Scientist: The target is NADPH-dependent FMN reductase from Coccidioides.

Target sequence: MVSIPKTVALVIGSTRVPRVGSRVASLLLDNLRPKAEKSNIKLATVDIAEFKLPVFDENVIPATVPAKASFAHDHTKAWSSEMEKYDGYIVLSPEYNFGPPGGLKNAIDYLYNEIKGKPVLIVTYGAKGGIFASEMLDKIFSGMGLQVCATRPSLPFQGPDIASAMSEGILADATRQAWDQGRMTEIFKGFTELEQALKANSA

Starting minibinder sequence: GLDVNKLTKEQEKEAVKVFFRMHGQADMELFRELDGGNDEMLAELMEGLRRMSEKSKSRLMKALERALANS

Backbone model:
């Protein structure tokens, strides 16, 4: 019997222009795809910016959908439907003002039952690796009933590369090389935890 | 106007702080390290600021001018 592949969304959590998040996402995908293939996991990219979500505007509490209520807006239905498709998530987030971006938190505000119970690997980046955003996302997703991977990798920019990342959306070579050399072990450890949670949910 | 390549050391520290605030990345622990004389960190961050586009550097210099005028 051929097992059906599990699907994991790499969620790009930044929405501002310019942004470095898509460059970081590409780096992660390039490193993780061989490991994902060996584990029969399909990786997809979900860019929250493409959904153009206004500040939360539903007239129902998301936790009551679909059992007790229905979403009203097409942007919500598109977002909810997209996120429901996946068995697990890698949430990739910068850190703005000591937390996740408002756009990412807003996107999360639209969901509940679509993601509840599913595993999530939190990956953060920034001048100090986004460690406070990581802590807040851990609390948010744990409170919503997701299985948060214990390993939460942080990706700090090299000092001279910070300005261009923040102001121009550039992932400079020195930072990329430092991450490839020194941060991918933790990324792989976190992904193994995600794989294990996906298998446990199937059993 | 101010020129990112001709700042005093104290102006460089303020430029870094202004830059982080402009991008929603204010970090009082990092600012304390700059004020405490971490010259290597200051040099690395200033190298990054000097490598930005002319548009980004101009925006930063205008913000720095406002910050210095209010201090």
């Amino acid at each position: 019997m051929v097992s059906i592949p599990k699907t994991v969304a790499l969620v790009i959590g930044s929405t501002r222009v310019p942004r470095v998040g898509s460059r970081v996402a590409s780096l992660l995908l390039d490193n993780l795809r061989p490991k994902a293939e060996k584990s029969n996991i399909k990786l997809a990219t979900v860019d929250i910016a493409e959904f153009k979500l206004p500040v939360f505007d539903e007239n129902v509490i998301p936790a009551t959908v679909p059992a007790k209520a229905s979403f009203a807006h097409d942007h919500t239905k598109a977002w909810s439907s997209e996120m429901e498709k996946y068995d697990g998530y890698i949430v990739l987030s910068p850190e703005y003002n000591f937390g996740p971006p408002g756009g990412l938190k807003n996107a999360i505000d639209y969901l509940y039952n679509e993601i509840k119970g599913k595993p999530v690997l939190i990956v953060t980046y920034g001048a100090k690796g986004g460690i406070f955003a990581s802590e807040m996302l851990d609390k948010i997703f744990s409170g919503m009933g997701l299985q948060v991977c214990a390993t939460r990798p942080s990706l700090p920019f090299q000092g001279p590369d910070i300005a261009s990342a923040m102001s121009e959306g550039i992932l400079a070579d020195a930072t990329r090389q430092a991450w490839d050399q020194g941060r991918m072990t933790e990324i792989f450890k976190g992904f193994t935890e995600l794989e294990q949670a996906l298998k446990a949910n199937s059993a | 106007g101010l020129d990112v390549n001709k700042l005093t050391k104290e102006q460089e520290k303020e430029a870094v702080k202004v830059f982080f605030r402009m991008h929603g990345q204010a970090d009082m622990e990092l600012f304390r390290e700059l004020d405490g004389g971490n010259d290597e960190m200051l040099a690395e961050l200033m190298e990054g600021l000097r490598r930005m586009s002319e548009k980004s550097k101009s925006r930063l210099m205008k913000a720095l001018e406002r910050a210095l005028a209010n201090s």

All structures and binding effects here, however plausible, are computed predictions rather than measurements.

What happens when the binder gets E47R in helix 3 and M52Y in the following loop?

Colleague: Predicted binding is greatly reduced. E47 originally rests against the target's P160, and M52 against its A163, but the variant cannot be placed reliably on the target. Either the charge reversal or the bulky ring could be responsible.

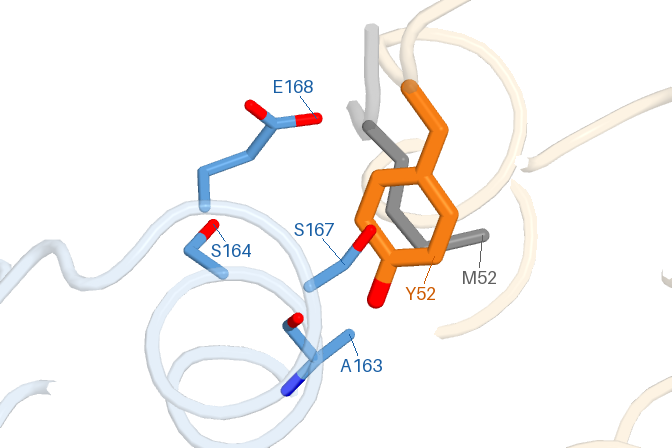
The binder's M52Y swap, with the old side chain gray, the new one orange, and target residues A163, S164, S167 and E168 blue. In every panel, a dashed line is a polar contact in that particular model; only those that persist from model to model count as bonds in the text.

Scientist: What about E44W, also in helix 3?

Colleague: It scores below the starting design. The glutamate lies against the target's P160, and with tryptophan the binding position becomes uncertain. Aromatic rings often stack well on proline, but this one may not fit.

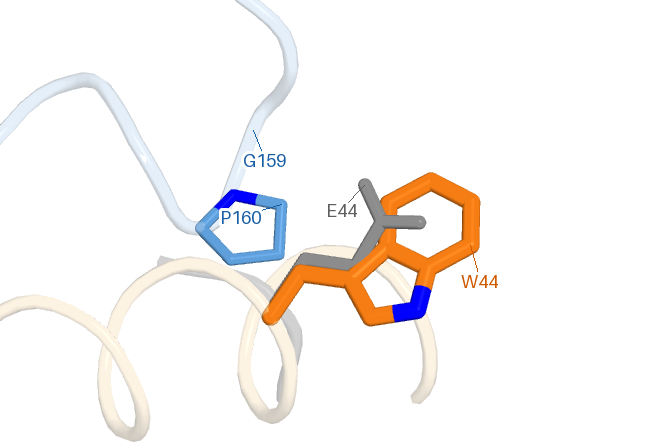
E44W beside target residues G159 and P160.

Scientist: And S53T, in the loop after helix 3?

Colleague: Predicted binding is essentially unchanged, so the start remains the running best. Both residues hydrogen-bond to the target's E168 through backbone and side chain. Threonine adds some packing against E168, to no evident benefit.

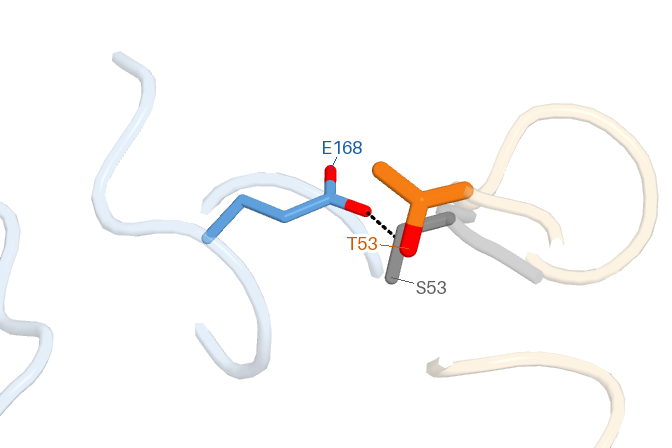
S53T beside target residue E168.

Scientist: How does R51P, at the end of helix 3, fare?

Colleague: The modelled interaction gets much weaker. Arginine lies against the target's P160, hydrogen-bonds to its backbone and forms a salt bridge with neighbouring D161. Proline can supply neither polar bond and may distort the helix, which could explain why no dependable complex emerges.

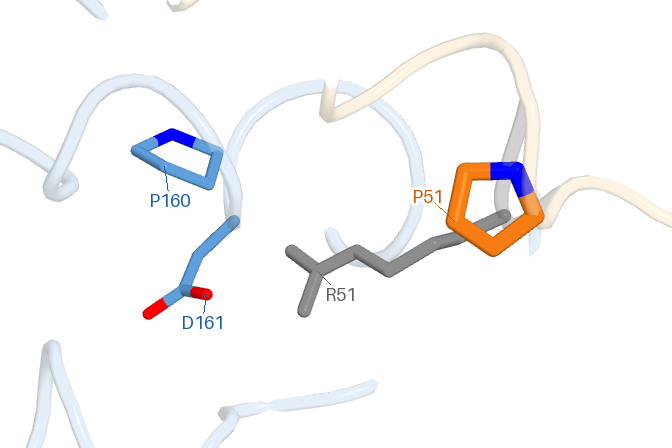
R51P with target residues P160 and D161.

Scientist: Back at binder position 44, what does E44Y do?

Colleague: That variant scores far below the start. As with tryptophan, replacing the glutamate beside the target's P160 leaves the docking uncertain. The two results suggest that this site prefers a flexible or acidic side chain to a large ring.

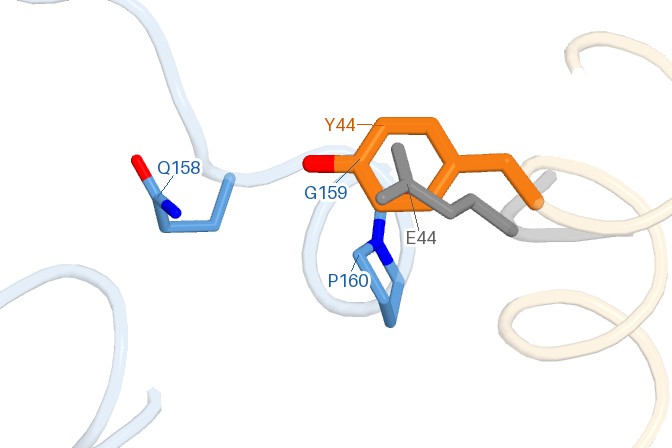
E44Y near target residues Q158, G159 and P160.

Scientist: Suppose H23Y in helix 1 is paired with S53N in the loop.

Colleague: Predicted binding is improved, and both swaps enter the running best. Tyrosine keeps histidine's contacts with the target's M166 and S167, perhaps covering them better with its larger ring. Asparagine preserves the hydrogen bonds to the target's E168 and adds packing there. Threonine's similar packing brings no gain, but neither of these swaps is tested alone, so the credit stays with the pair.

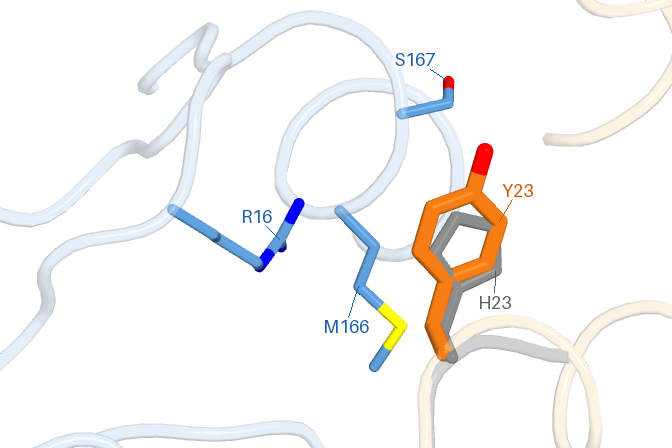
H23Y with target residues R16, M166 and S167.

Scientist: On that background, what comes of R51F?

Colleague: The modelled interaction gets weaker. Arginine's contacts with the target's P160 and D161 disappear, and phenylalanine finds no lasting partner. It fits a helix more readily than proline does, so the arginine side chain itself seems to matter.

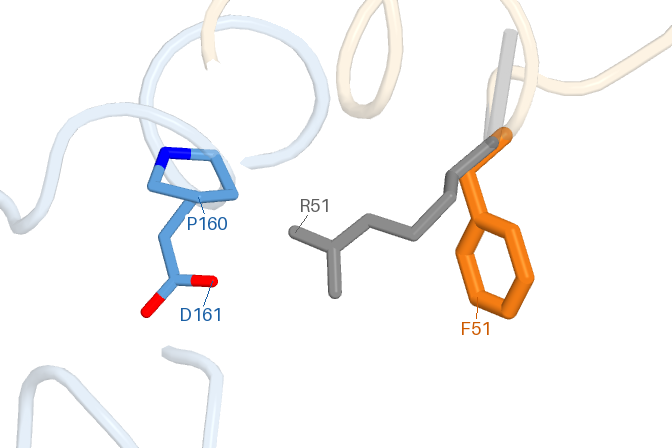
R51F beside target residues P160 and D161.

Scientist: What about F20M, in helix 1?

Colleague: It scores above the running best and is carried forward. Phenylalanine only grazes the target's A127 and I162, and methionine just brushes I162. Nearby, though, the binder's Y23 gains contact with the target's R16. A flexible side chain may let its neighbours settle more snugly, making the benefit indirect.

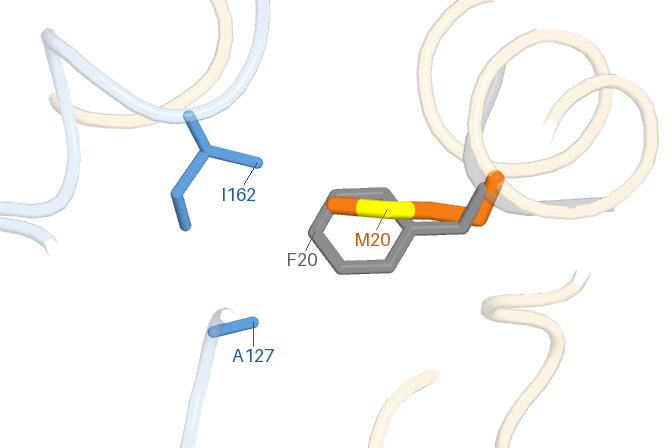
F20M near target residues A127 and I162.

Scientist: How does G48A in helix 3 compare?

Colleague: Predicted binding is reduced. Glycine sits at the fringe of the target's P160 and A163, while alanine presses directly on P160. The binder's S56 gains a hydrogen bond to the target's S167, but binder residues E44 and E47 lose P160, and F19 loses S167. Although alanine usually favors helices, even a methyl group appears to shift this fit.

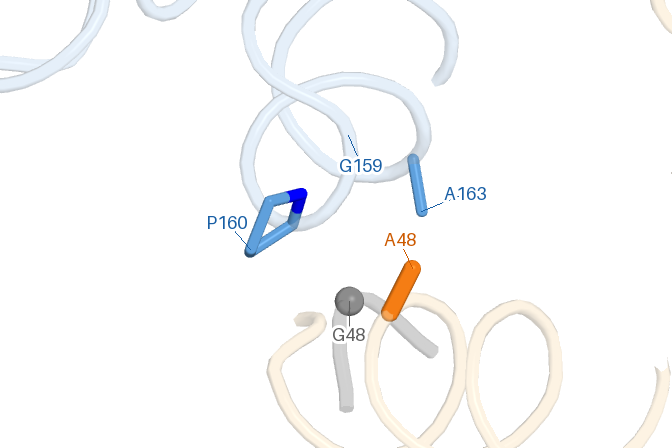
G48A with target residues G159, P160 and A163.

Scientist: And G48K together with D27K, in the loop after helix 1?

Colleague: This variant falls far below the running best, with no reliable bound arrangement. D27 normally lies against the target's F98 and forms a salt bridge with its K128, which would probably repel a lysine. Position 48 also seems short of room, though the two effects cannot be separated.

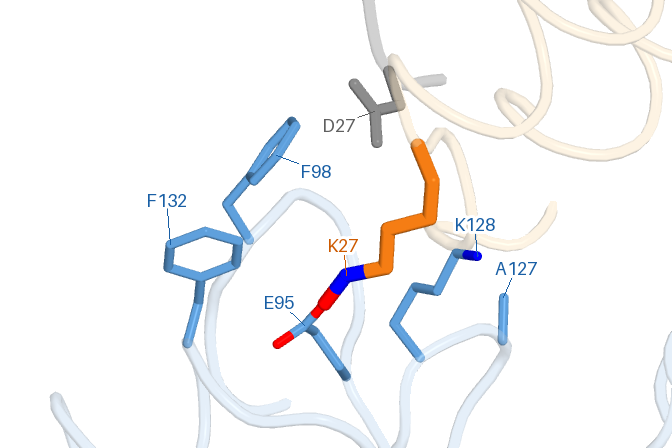
D27K among target residues E95, F98, A127, K128 and F132.

Scientist: What does R51L give?

Colleague: A weaker modelled interaction. Leucine suits helices, yet it holds no consistent contact with the target, whereas arginine reaches P160 and D161 there. Along with the proline and phenylalanine results, that suggests a need for arginine's reach or polar tip.

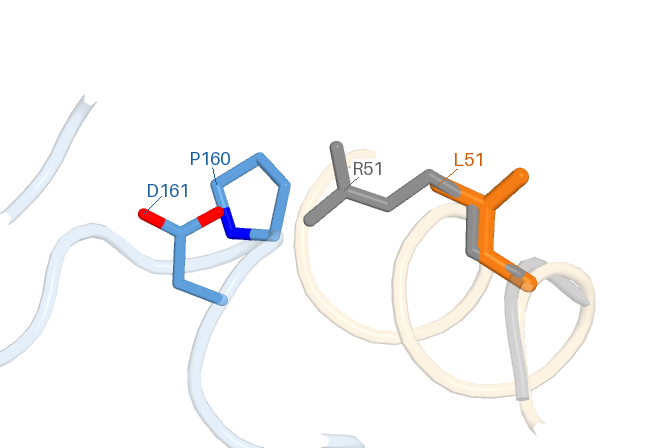
R51L near target residues P160 and D161.

Scientist: What happens with A26P, in the loop after helix 1?

Colleague: Predicted binding is sharply reduced. Proline sits firmly against the target's F98, which alanine only skims, and the binder's L45 gains contact with the target's G159. However, the binder's D27 shifts its packing from F98 to K128, while its F19 and Y23 lose the target's S167 and R16, respectively. Stiffening the loop may buy a local contact at the expense of the wider fit.

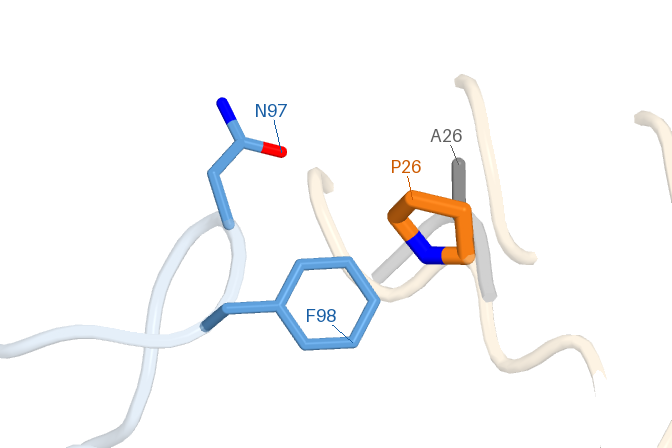
A26P beside target residues N97 and F98.

Scientist: How about Q25F in that loop, combined with the reversion N53S?

Colleague: The pair scores far below the running best. Phenylalanine keeps glutamine's contact with the target's M166 but cannot make its hydrogen bond to the target's E95 backbone. Serine retains the hydrogen bonds to the target's E168 without the packing, and the binder's Y23 loses R16. The missing glutamine bond is a plausible cause, but the reversion may contribute.

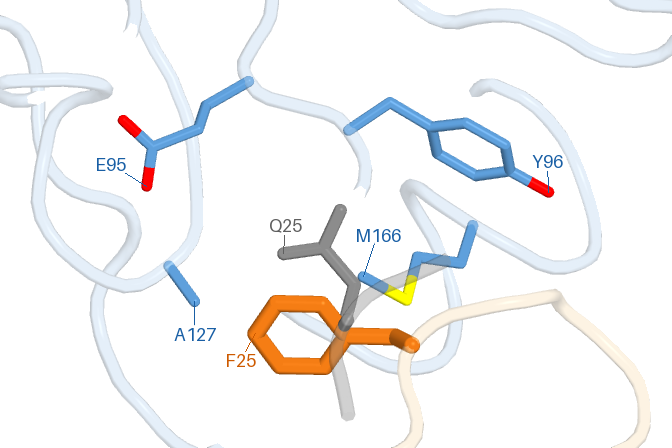
Q25F with target residues E95, Y96, A127 and M166.

Scientist: And E12Q in helix 1 with L49Y in helix 3?

Colleague: Predicted binding is reduced. Binder position 12 stays clear of the target either way, and tyrosine makes fuller contact with the target's A163 than leucine does. These contacts don't explain the loss.

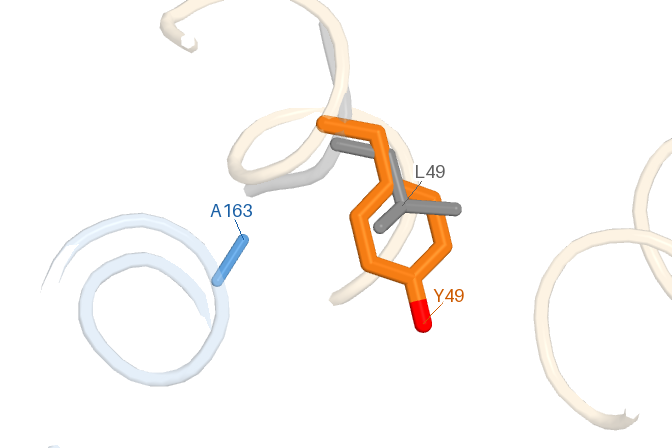
L49Y beside target residue A163.

Scientist: What does G24W do, just after helix 1?

Colleague: The modelled interaction gets much stronger, and the swap joins the running best. Glycine offers only a hydrogen bond between its backbone and that of the target's N97. Tryptophan keeps it and lays its ring against the target's R16, Y96 and N97. A broad indole suits arginine, aromatic and amide surfaces, so it probably fills space that glycine leaves empty.

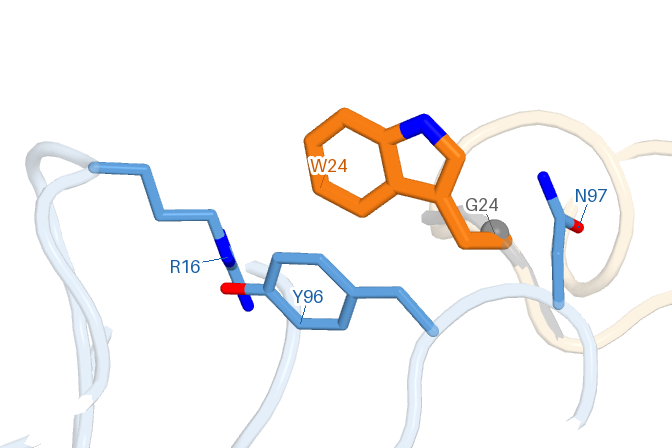
G24W with target residues R16, Y96 and N97.

Scientist: How does L45N in helix 3 fare?

Colleague: It scores far below the running best. Leucine has only glancing contact with the target's G159 and I162, yet with asparagine the binder has no trustworthy placement. The leucine may support the binder's hydrophobic core and position helix 3, a job that a polar residue would do poorly.

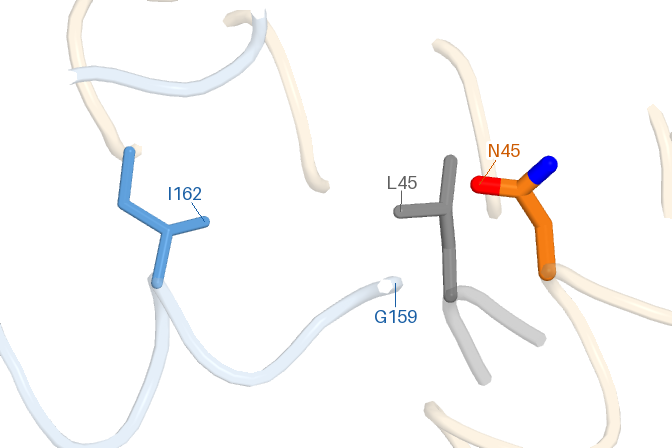
L45N near target residues G159 and I162.

Scientist: Which design is best overall?

Colleague: The one carrying F20M, H23Y, G24W and S53N. Its predicted binding is greatly improved over the start, and its interface is modelled with confidence.

Final sequence: GLDVNKLTKEQEKEAVKVFMRMYWQADMELFRELDGGNDEMLAELMEGLRRMNEKSKSRLMKALERALANS

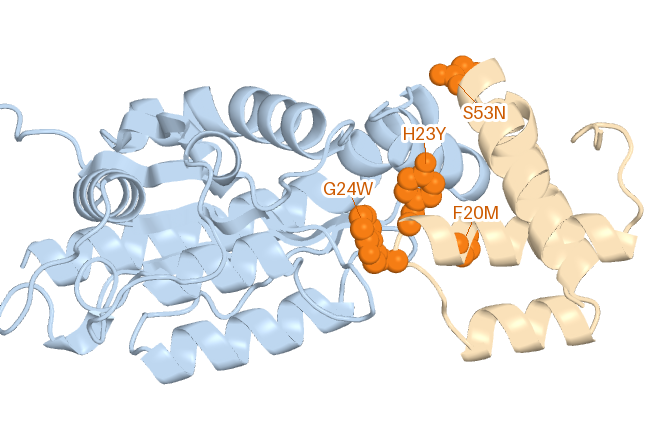
The final complex, with the target pale blue, the binder pale orange and the side chains that differ from the start as orange spheres.

Scientist: So what does this target want from a binder?

Colleague: Against the target's loops, the predictions favor a large aromatic at binder position 24, covering R16, Y96 and N97 while keeping the backbone hydrogen bond. Beside it, the binder's Q25 offers an amide to the target's E95 backbone, and its acidic D27 meets the target's F98 and K128.

Along the target's helical stretch from G159 to E168, they favor binder aromatics F19 and Y23 against M166 and S167, with a flexible methionine at 20. The binder's M52 supplies a nonpolar contact to A163, and its N53 hydrogen-bonds to E168. Long, charged binder residues E44, E47 and R51 surround P160. Arginine beats every replacement tried at 51, although the final model retains only its packing against P160.

The predictions disfavor large rings at binder position 44, added bulk at 48, proline at 26 or 51, and asparagine in place of L45. Charge reversals at 27 and 47 and aromatics at 25, 49 and 52 are suspect too, but appear only in paired swaps. Overall, they favor new packing that leaves the existing contacts in place.